# Mutations in a minibinder against rubrerythrin

The target was rubrerythrin from Candidatus Methanofastidiosa.

Target sequence: MEKDEKVRIIETAIQAEKETLNTYIKSAIKVSNVVGKNMFLKLALDEIKHREILEKALKSQLEGGECIFPEIEKTEVTKIVPDVEKEIEKTSHLGQDDLAALMLAQKVEKNGIEYYKQCMKNSWDEEAKKMFSYLVKMEEEHYALIQTQIDYIEGTGYWLGIREFTLDD

Starting binder, 77 residues: MPLSPEERERERELRRVLRLAKRIFVALALPLVYAFEAEQAAAGISEPSEEAYDRLADRFDEVWDALMRGYDAFKRQ

In silico complex, binder last:
């Protein structure tokens, strides 16, 4: 793989993460329900972290000719999951734009998954492959969370609460 | 490479601090979203420009960067 192509792939991924971040911000604006706003803001933070991973990889690729993907510290392994206990006790109002915001965000996640899977398959070394494999997994978790909200809203008319957990909880 | 019990306890501590930083981020980002909504409404703008969204994203980056500087300092202890 050409040297410039490796850099271009990472730069394209960085731009995609910026666009995904903006999509989550737009979704947080469009959704009036605070449960939905908080979900999109948590997803926005994850996209900031993804962009930072890619920016570090870009720097190492440019400076050392190698993609460096620091072993993801166990301290950064968190997931955003439904919080059925919290949701069951709280009523949320469905806004007119809620499903549209979720569907837009899901489309963006699906496009990201497809791109990162292609990057993973075409990776030039093991560090790049690990990085893109991690990003695929993260985007798949976001996609699944968004789908769960869509299904819950369509079935009940309410937003499902969410929480974060770590492996040590 | 297996971690010692003390190393595992430090990792749990780092995870708790990082989780706190994430909660603080969302707590700070939500008022920024409400302020953005109020500014757009006061200006009579129903469809914010891409530049307006980019500026809000820059504020999010600034908040997270500040939190990560604190987390990195804690990590070095």
């Amino acid at each position: 793989m050409e040297k410039d192509e490796k850099v271009r792939i990472i730069e394209t991924a960085i731009q995609a993460e910026k666009e995904t971040l903006n999509t989550y911000i737009k979704s947080a604006i469009k959704v009036s329900n605070v449960v939905g706003k908080n979900m999109f803001l948590k997803l926005a933070l994850d996209e900031i972290k993804h962009r930072e991973i890619l920016e570090k990889a870009l720097k190492s690729q440019l400076e050392g000719g190698e993609c460096i993907f620091p072993e993801i510290e166990k301290t950064e392994v968190t997931k955003i999951v439904p919080d059925v206990e919290k949701e069951i006790e709280k009523t949320s109002h469905l806004g007119q734009d809620d499903l549209a915001a979720l569907m837009l965000a899901q489309k963006v996640e699906k496009n990201g998954i497809e791109y990162y899977k292609q990057c993973m398959k075409n990776s030039w070394d093991e560090e790049a492959k690990k990085m893109f494999s991690y990003l695929v997994k993260m985007e798949e978790e976001h996609y699944a969370l968004i789908q769960t909200q869509i299904d819950y809203i369509e079935g009940t008319g309410y937003w499902l609460g969410i929480r974060e957990f770590t492996l040590d909880d | 490479m297996p971690l010692s019990p003390e190393e595992r306890e430090r990792e749990r501590e780092l995870r708790r601090v990082l989780r706190l930083a994430k909660r603080i981020f969302v707590a700070l980002a939500l008022p920024l979203v409400y302020a953005f909504e109020a500014e757009q409404a006061a200006a009579g703008i129903s469809e914010p420009s891409e530049e307006a969204y980019d500026r809000l994203a820059d504020r999010f980056d600034e908040v997270w960067d500040a939190l990560m500087r604190g987390y990195d300092a804690f990590k070095r202890q």

All structures and binding outcomes here were computed by a model, not measured.

## Variant 1: p.Glu37Lys and p.Phe60Tyr

Per the model, p.Glu37Lys with p.Phe60Tyr sharply lowered affinity, and the starting design remained the running best. Binder Glu37 had formed a salt bridge with target Lys37, while Phe60 lay against target Ile25 and Leu41. The variant could not be placed reliably. Charge repulsion or a hydroxyl in a nonpolar patch could have been responsible.

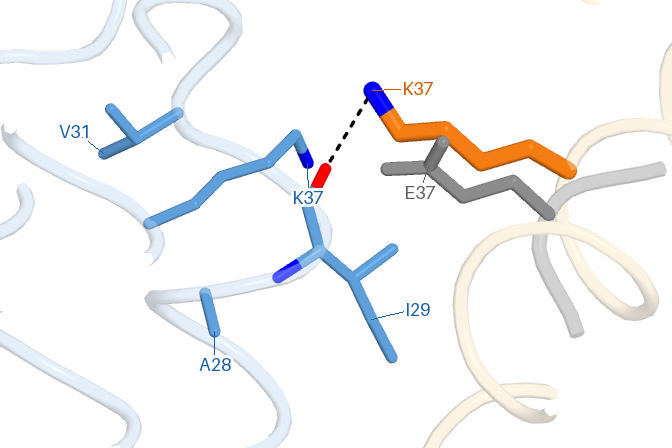
p.Glu37Lys near target Ile29 and Lys37, with the old side chain gray, the new one orange and target residues blue. In every panel, a dashed line is a polar contact in that particular model; a bond that most other predictions lack is treated as absent in the text.

## Variant 2: p.Tyr71Ile

With p.Tyr71Ile engineered in, the binder was predicted to be an essentially unchanged partner. Isoleucine lost the tyrosine's hydrogen bond to target Thr75 and made no lasting contact, suggesting that this bond contributed little. The mutation was not kept.

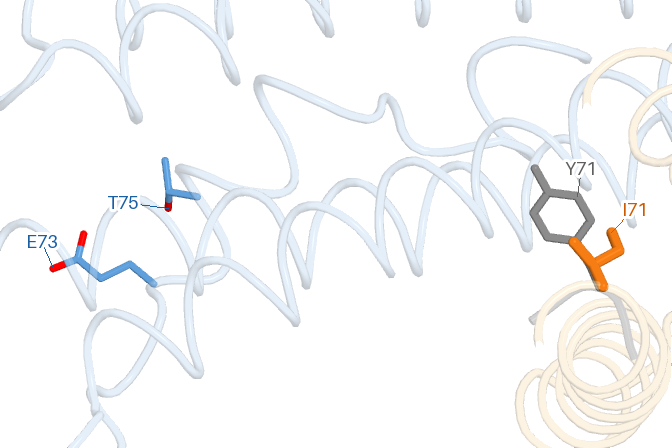
p.Tyr71Ile near target Glu73 and Thr75.

## Variant 3: p.Glu11Arg and p.Lys22Arg

For p.Glu11Arg with p.Lys22Arg, predicted binding was up, and this became the running best. Arg22 stayed against target Leu45 and near Lys49, but traded a hydrogen bond to target Thr78 for a salt bridge with Asp46, plausibly through its longer reach. Position 11 went from grazing the target to no stable contact. Neither mutation was tested alone.

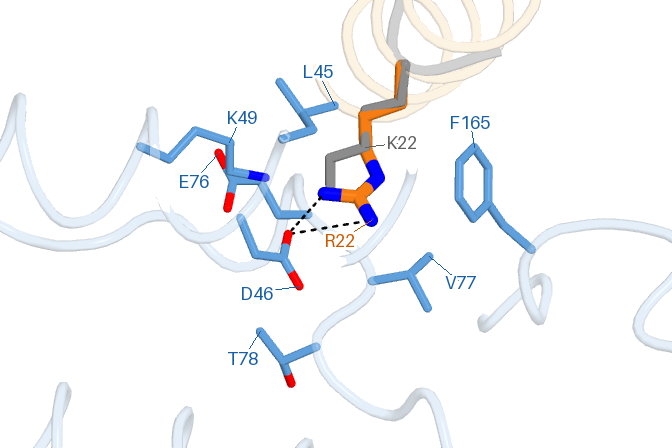
p.Lys22Arg near target Leu45, Asp46, Lys49 and Thr78.

## Variant 4: p.Leu30Val and p.Glu37Tyr

Bearing p.Leu30Val and p.Glu37Tyr, the binder was expected to bind far less strongly, and both were dropped. No dependable binding mode emerged. Valine may have been too short to cover target Lys37 and Leu41 as Leu30 had, or tyrosine too bulky for the glutamate's place beside target Ile29.

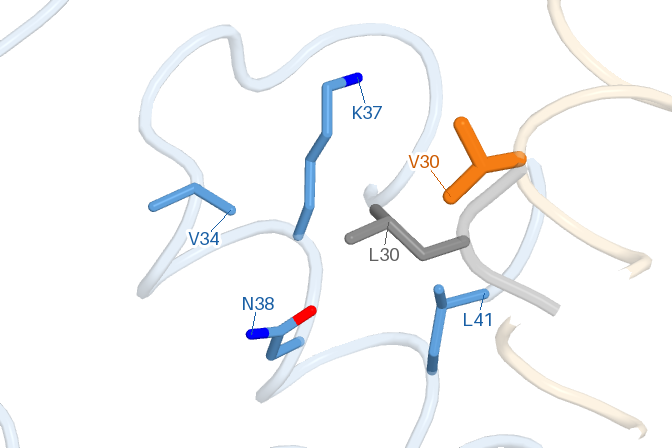
p.Leu30Val near target Lys37, Asn38 and Leu41.

## Variant 5: p.Phe36Lys

Compared with the running best, p.Phe36Lys was predicted to reduce affinity greatly, and was discarded. Phe36 had rested on target Ile29; with lysine, the model settled on no reliable complex. A charge was probably a poor match for this hydrophobic spot on the first binder helix.

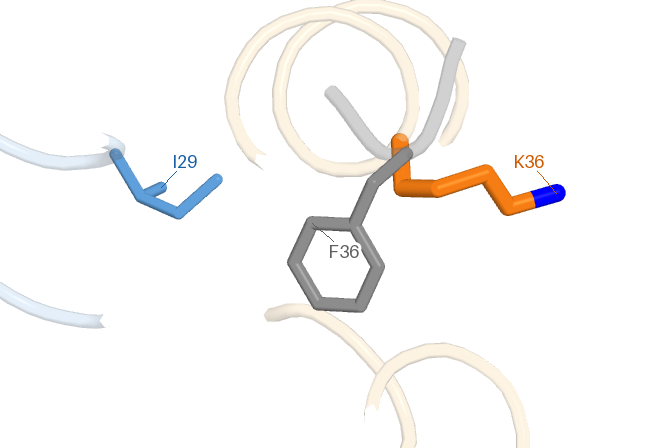
p.Phe36Lys near target Ile29, with the variant laid onto the earlier design's pose.

## Variant 6: p.Leu18Tyr and p.Ser46Glu

Following p.Leu18Tyr and p.Ser46Glu, the modelled complex showed improved binding, and both were carried forward. Leu18 had no persistent contact in the running best, whereas Tyr18 hydrogen-bonded to target Lys49 and lay against Glu76 and Thr78. Binder Arg19 also gained a hydrogen bond to target Thr166. Loop position 46 made no stable contact either way, so tyrosine seemed the likelier contributor.

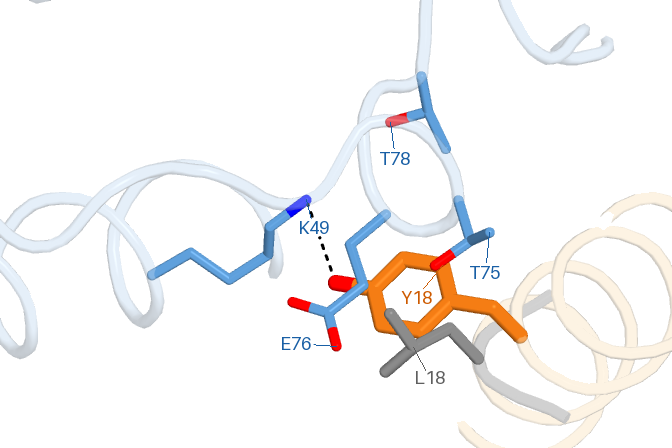
p.Leu18Tyr near target Lys49, Glu76 and Thr78.

## Variant 7: p.Arg11Tyr and p.Phe25Leu

According to the model, p.Arg11Tyr with p.Phe25Leu markedly lowered affinity, and neither was kept. Tyr11 lost the arginine's contact with target Thr75, and Leu25 reached target Leu45 but no longer Ile48. The binder shifted, breaking the bond from its Tyr18 to target Lys49. The smaller residue at 25 may have underfilled the interface, though its effect was not isolated.

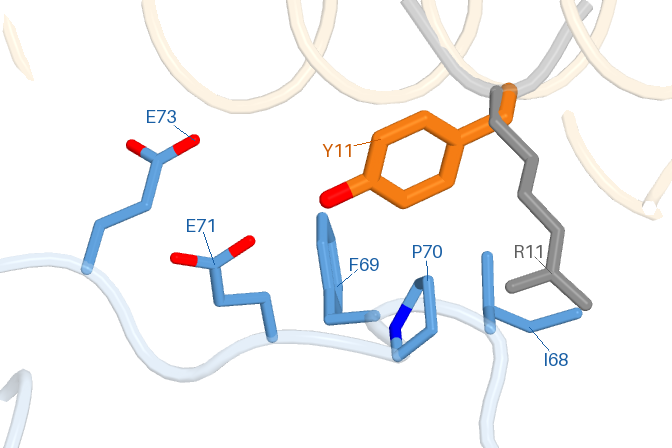
p.Arg11Tyr near target Phe69, Pro70 and Glu71, with the old binder laid onto the new pose.

## Variant 8: p.Tyr71Lys and p.Lys75Glu

Once given p.Tyr71Lys and p.Lys75Glu, the binder was a looser predicted partner, so the running best stood. Tyr71 had leaned on target Glu76, and Lys75 had formed a salt bridge with it. Both contacts disappeared, and the new glutamate was probably unsuited to an acidic neighbor.

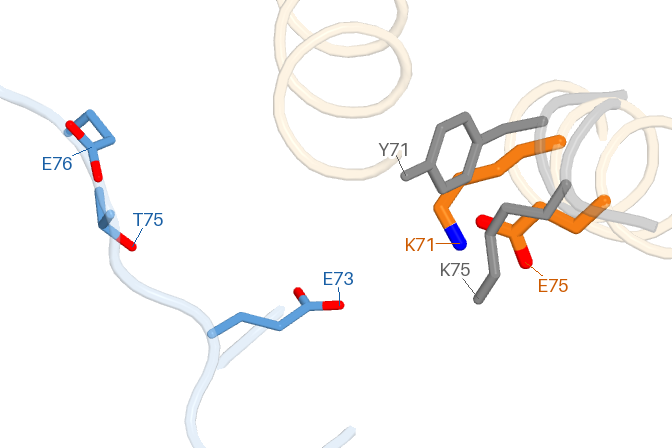
p.Tyr71Lys and p.Lys75Glu near target Glu73, Thr75 and Glu76.

## Variant 9: p.Tyr53Ile

The model's call for p.Tyr53Ile was that binding went up, making this the running best. On the second binder helix, isoleucine kept contact with target Ile25 and Lys26 while exchanging Ile29 for Asn22. A compact hydrophobic side chain may have fitted better, although the contacts alone did not explain the gain.

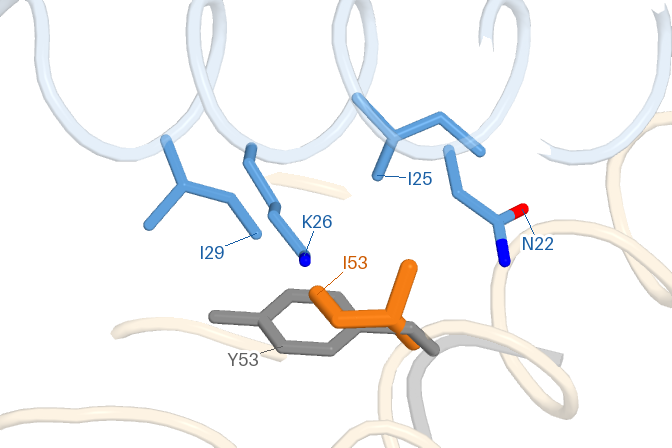
p.Tyr53Ile near target Asn22, Ile25, Lys26 and Ile29.

## Variant 10: p.Glu37Asp and p.Asp54Gln

Carrying p.Glu37Asp and p.Asp54Gln, the binder was computed to bind with about the same strength, and neither was adopted. Gln54 preserved the hydrogen bond to target Asn22. The shorter Asp37 lost the salt bridge to target Lys37, so losing that bridge probably did not by itself explain variants 1 and 4.

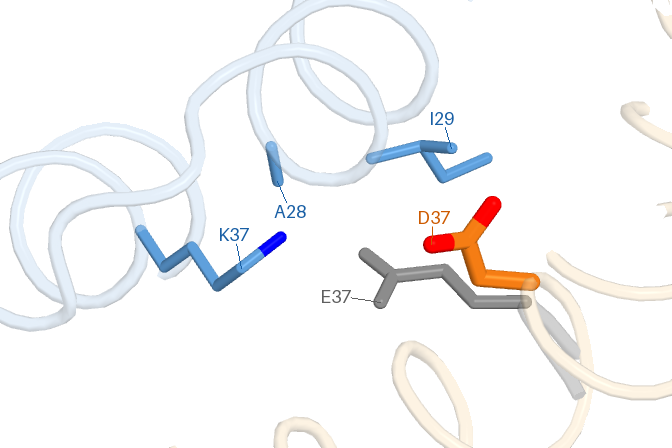
p.Glu37Asp near target Ala28, Ile29 and Lys37.

## Variant 11: p.Arg11His and p.Val26Ile

Relative to the running best, p.Arg11His with p.Val26Ile was predicted to roughly preserve affinity, and the pair was set aside. His11 rested on target Thr75, which arginine had only brushed. Ile26 kept target Leu41 and Lys42 but lost Asn38, suggesting that an extra carbon fitted without adding much.

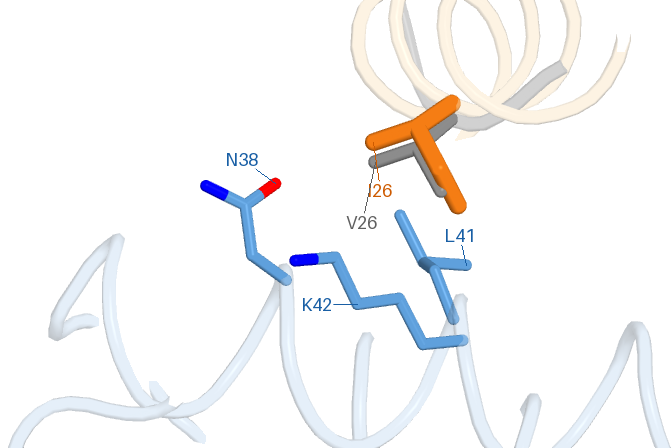
p.Val26Ile near target Asn38, Leu41 and Lys42.

## Variant 12: p.Tyr18Val and p.Lys75His

After p.Tyr18Val and p.Lys75His, the complex showed impaired binding in the model, and both were dropped. Valine, short and without a hydroxyl, lost the hydrogen bond to target Lys49 and the contact with Glu76. His75 did not retain the salt bridge to target Glu76, and binder Arg15 lost its bridge to target Asp168. Either mutation could have contributed.

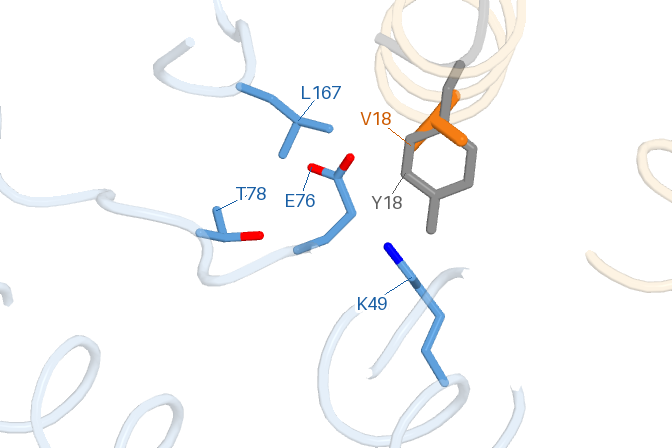
p.Tyr18Val near target Lys49, Glu76 and Thr78.

## Variant 13: p.Asp54Glu

Per the model, p.Asp54Glu probably did not alter affinity, and it was not retained. The longer glutamate only skimmed target Asn22, to which aspartate had hydrogen-bonded. That bond appeared dispensable.

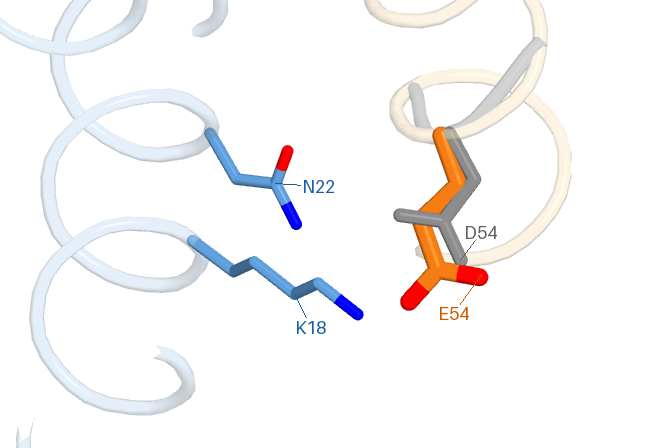
p.Asp54Glu near target Lys18 and Asn22.

## Variant 14: p.Leu3Val and p.Leu56Trp

With p.Leu3Val and p.Leu56Trp introduced, the binder was expected to be a much looser partner, and both were discarded. Loop position 3 had no steady contact before or after. Trp56 still met target Ile25, but the binder moved and its Arg15 lost target Thr75, Thr166 and Asp168. The large indole may have crowded the interface.

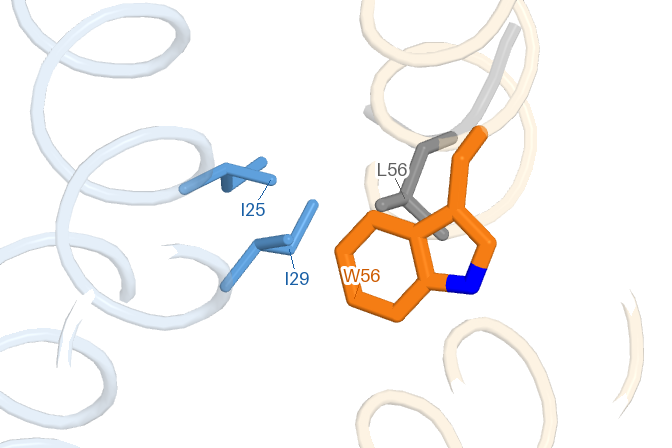
p.Leu56Trp near target Ile25 and Ile29.

## Variant 15: p.Lys75Leu

For p.Lys75Leu, computed binding was down, and lysine stayed. Leucine could not form the salt bridge with target Glu76, and binder Arg15 again lost its contacts. This single change supported a role for the positive charge at binder position 75, consistent with variants 8 and 12.

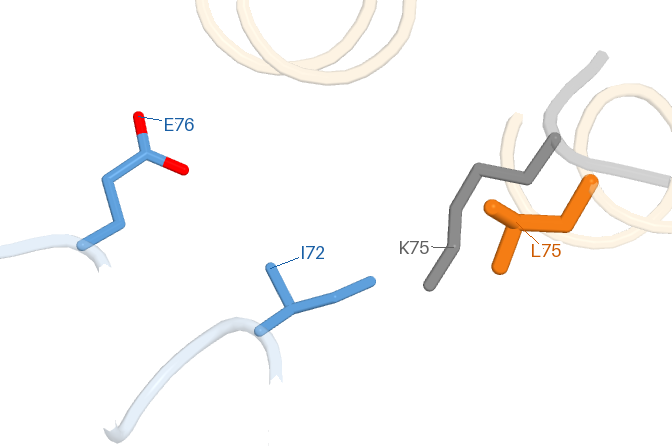
p.Lys75Leu near target Ile72 and Glu76.

## Variant 16: p.Phe36Ile and p.Asp54Glu

Bearing p.Phe36Ile and p.Asp54Glu, the binder had roughly unchanged predicted strength, and the running best stood. Ile36 kept the contact with target Ile29, while Glu54 again only grazed target Asn22. Set beside p.Phe36Lys, this suggested that position 36 needed hydrophobicity more than an aromatic ring.

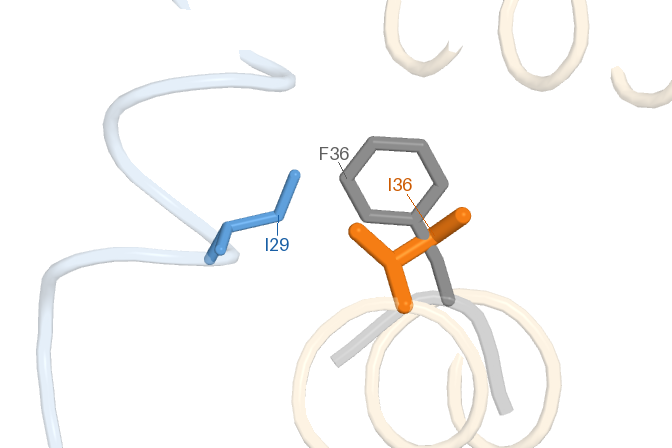
p.Phe36Ile near target Ile29.

## The final design and what the target favored

The overall best was variant 9, carrying p.Glu11Arg, p.Leu18Tyr, p.Lys22Arg, p.Ser46Glu and p.Tyr53Ile. It was predicted to bind far better than the starting design, with a confidently modelled interface.

Final sequence: MPLSPEERERRRELRRVYRLARRIFVALALPLVYAFEAEQAAAGIEEPSEEAIDRLADRFDEVWDALMRGYDAFKRQ

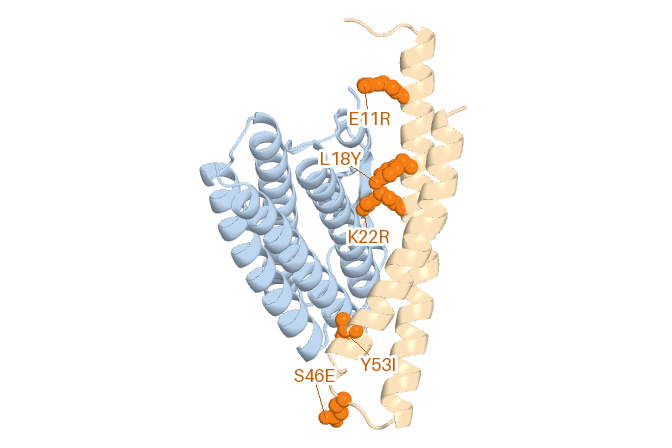
The whole final complex, with the target pale blue, the binder pale orange and side chains that differ from the start as orange spheres.

The predictions favored a hydrophobic face covering target Ile25, Ile29, Leu41, Leu45 and Ile48. The binder supplied it through Phe25, Val26, Leu30 and Phe36 on its first helix, and Ile53, Leu56, Phe60 and Trp64 on its second. Isoleucine was preferred over tyrosine at 53 and tolerated at 26 and 36.

Around that face, the predictions favored Lys75 opposite target Glu76, the best-supported charge pair. The best design also had Arg22 bridging to target Asp46 and Glu164, Arg15 bridging to target Asp168, and Tyr18 reaching target Lys49, though none was tested alone. Binder position 54 accepted several polar residues, and 37 accepted either acid.

The clearest changes to avoid were lysine at binder position 36 and loss of Lys75. On the weaker evidence of paired mutations, the predictions also disfavored smaller side chains at 18, 25 and 30, lysine or tyrosine at 37, tryptophan at 56 and tyrosine at 60.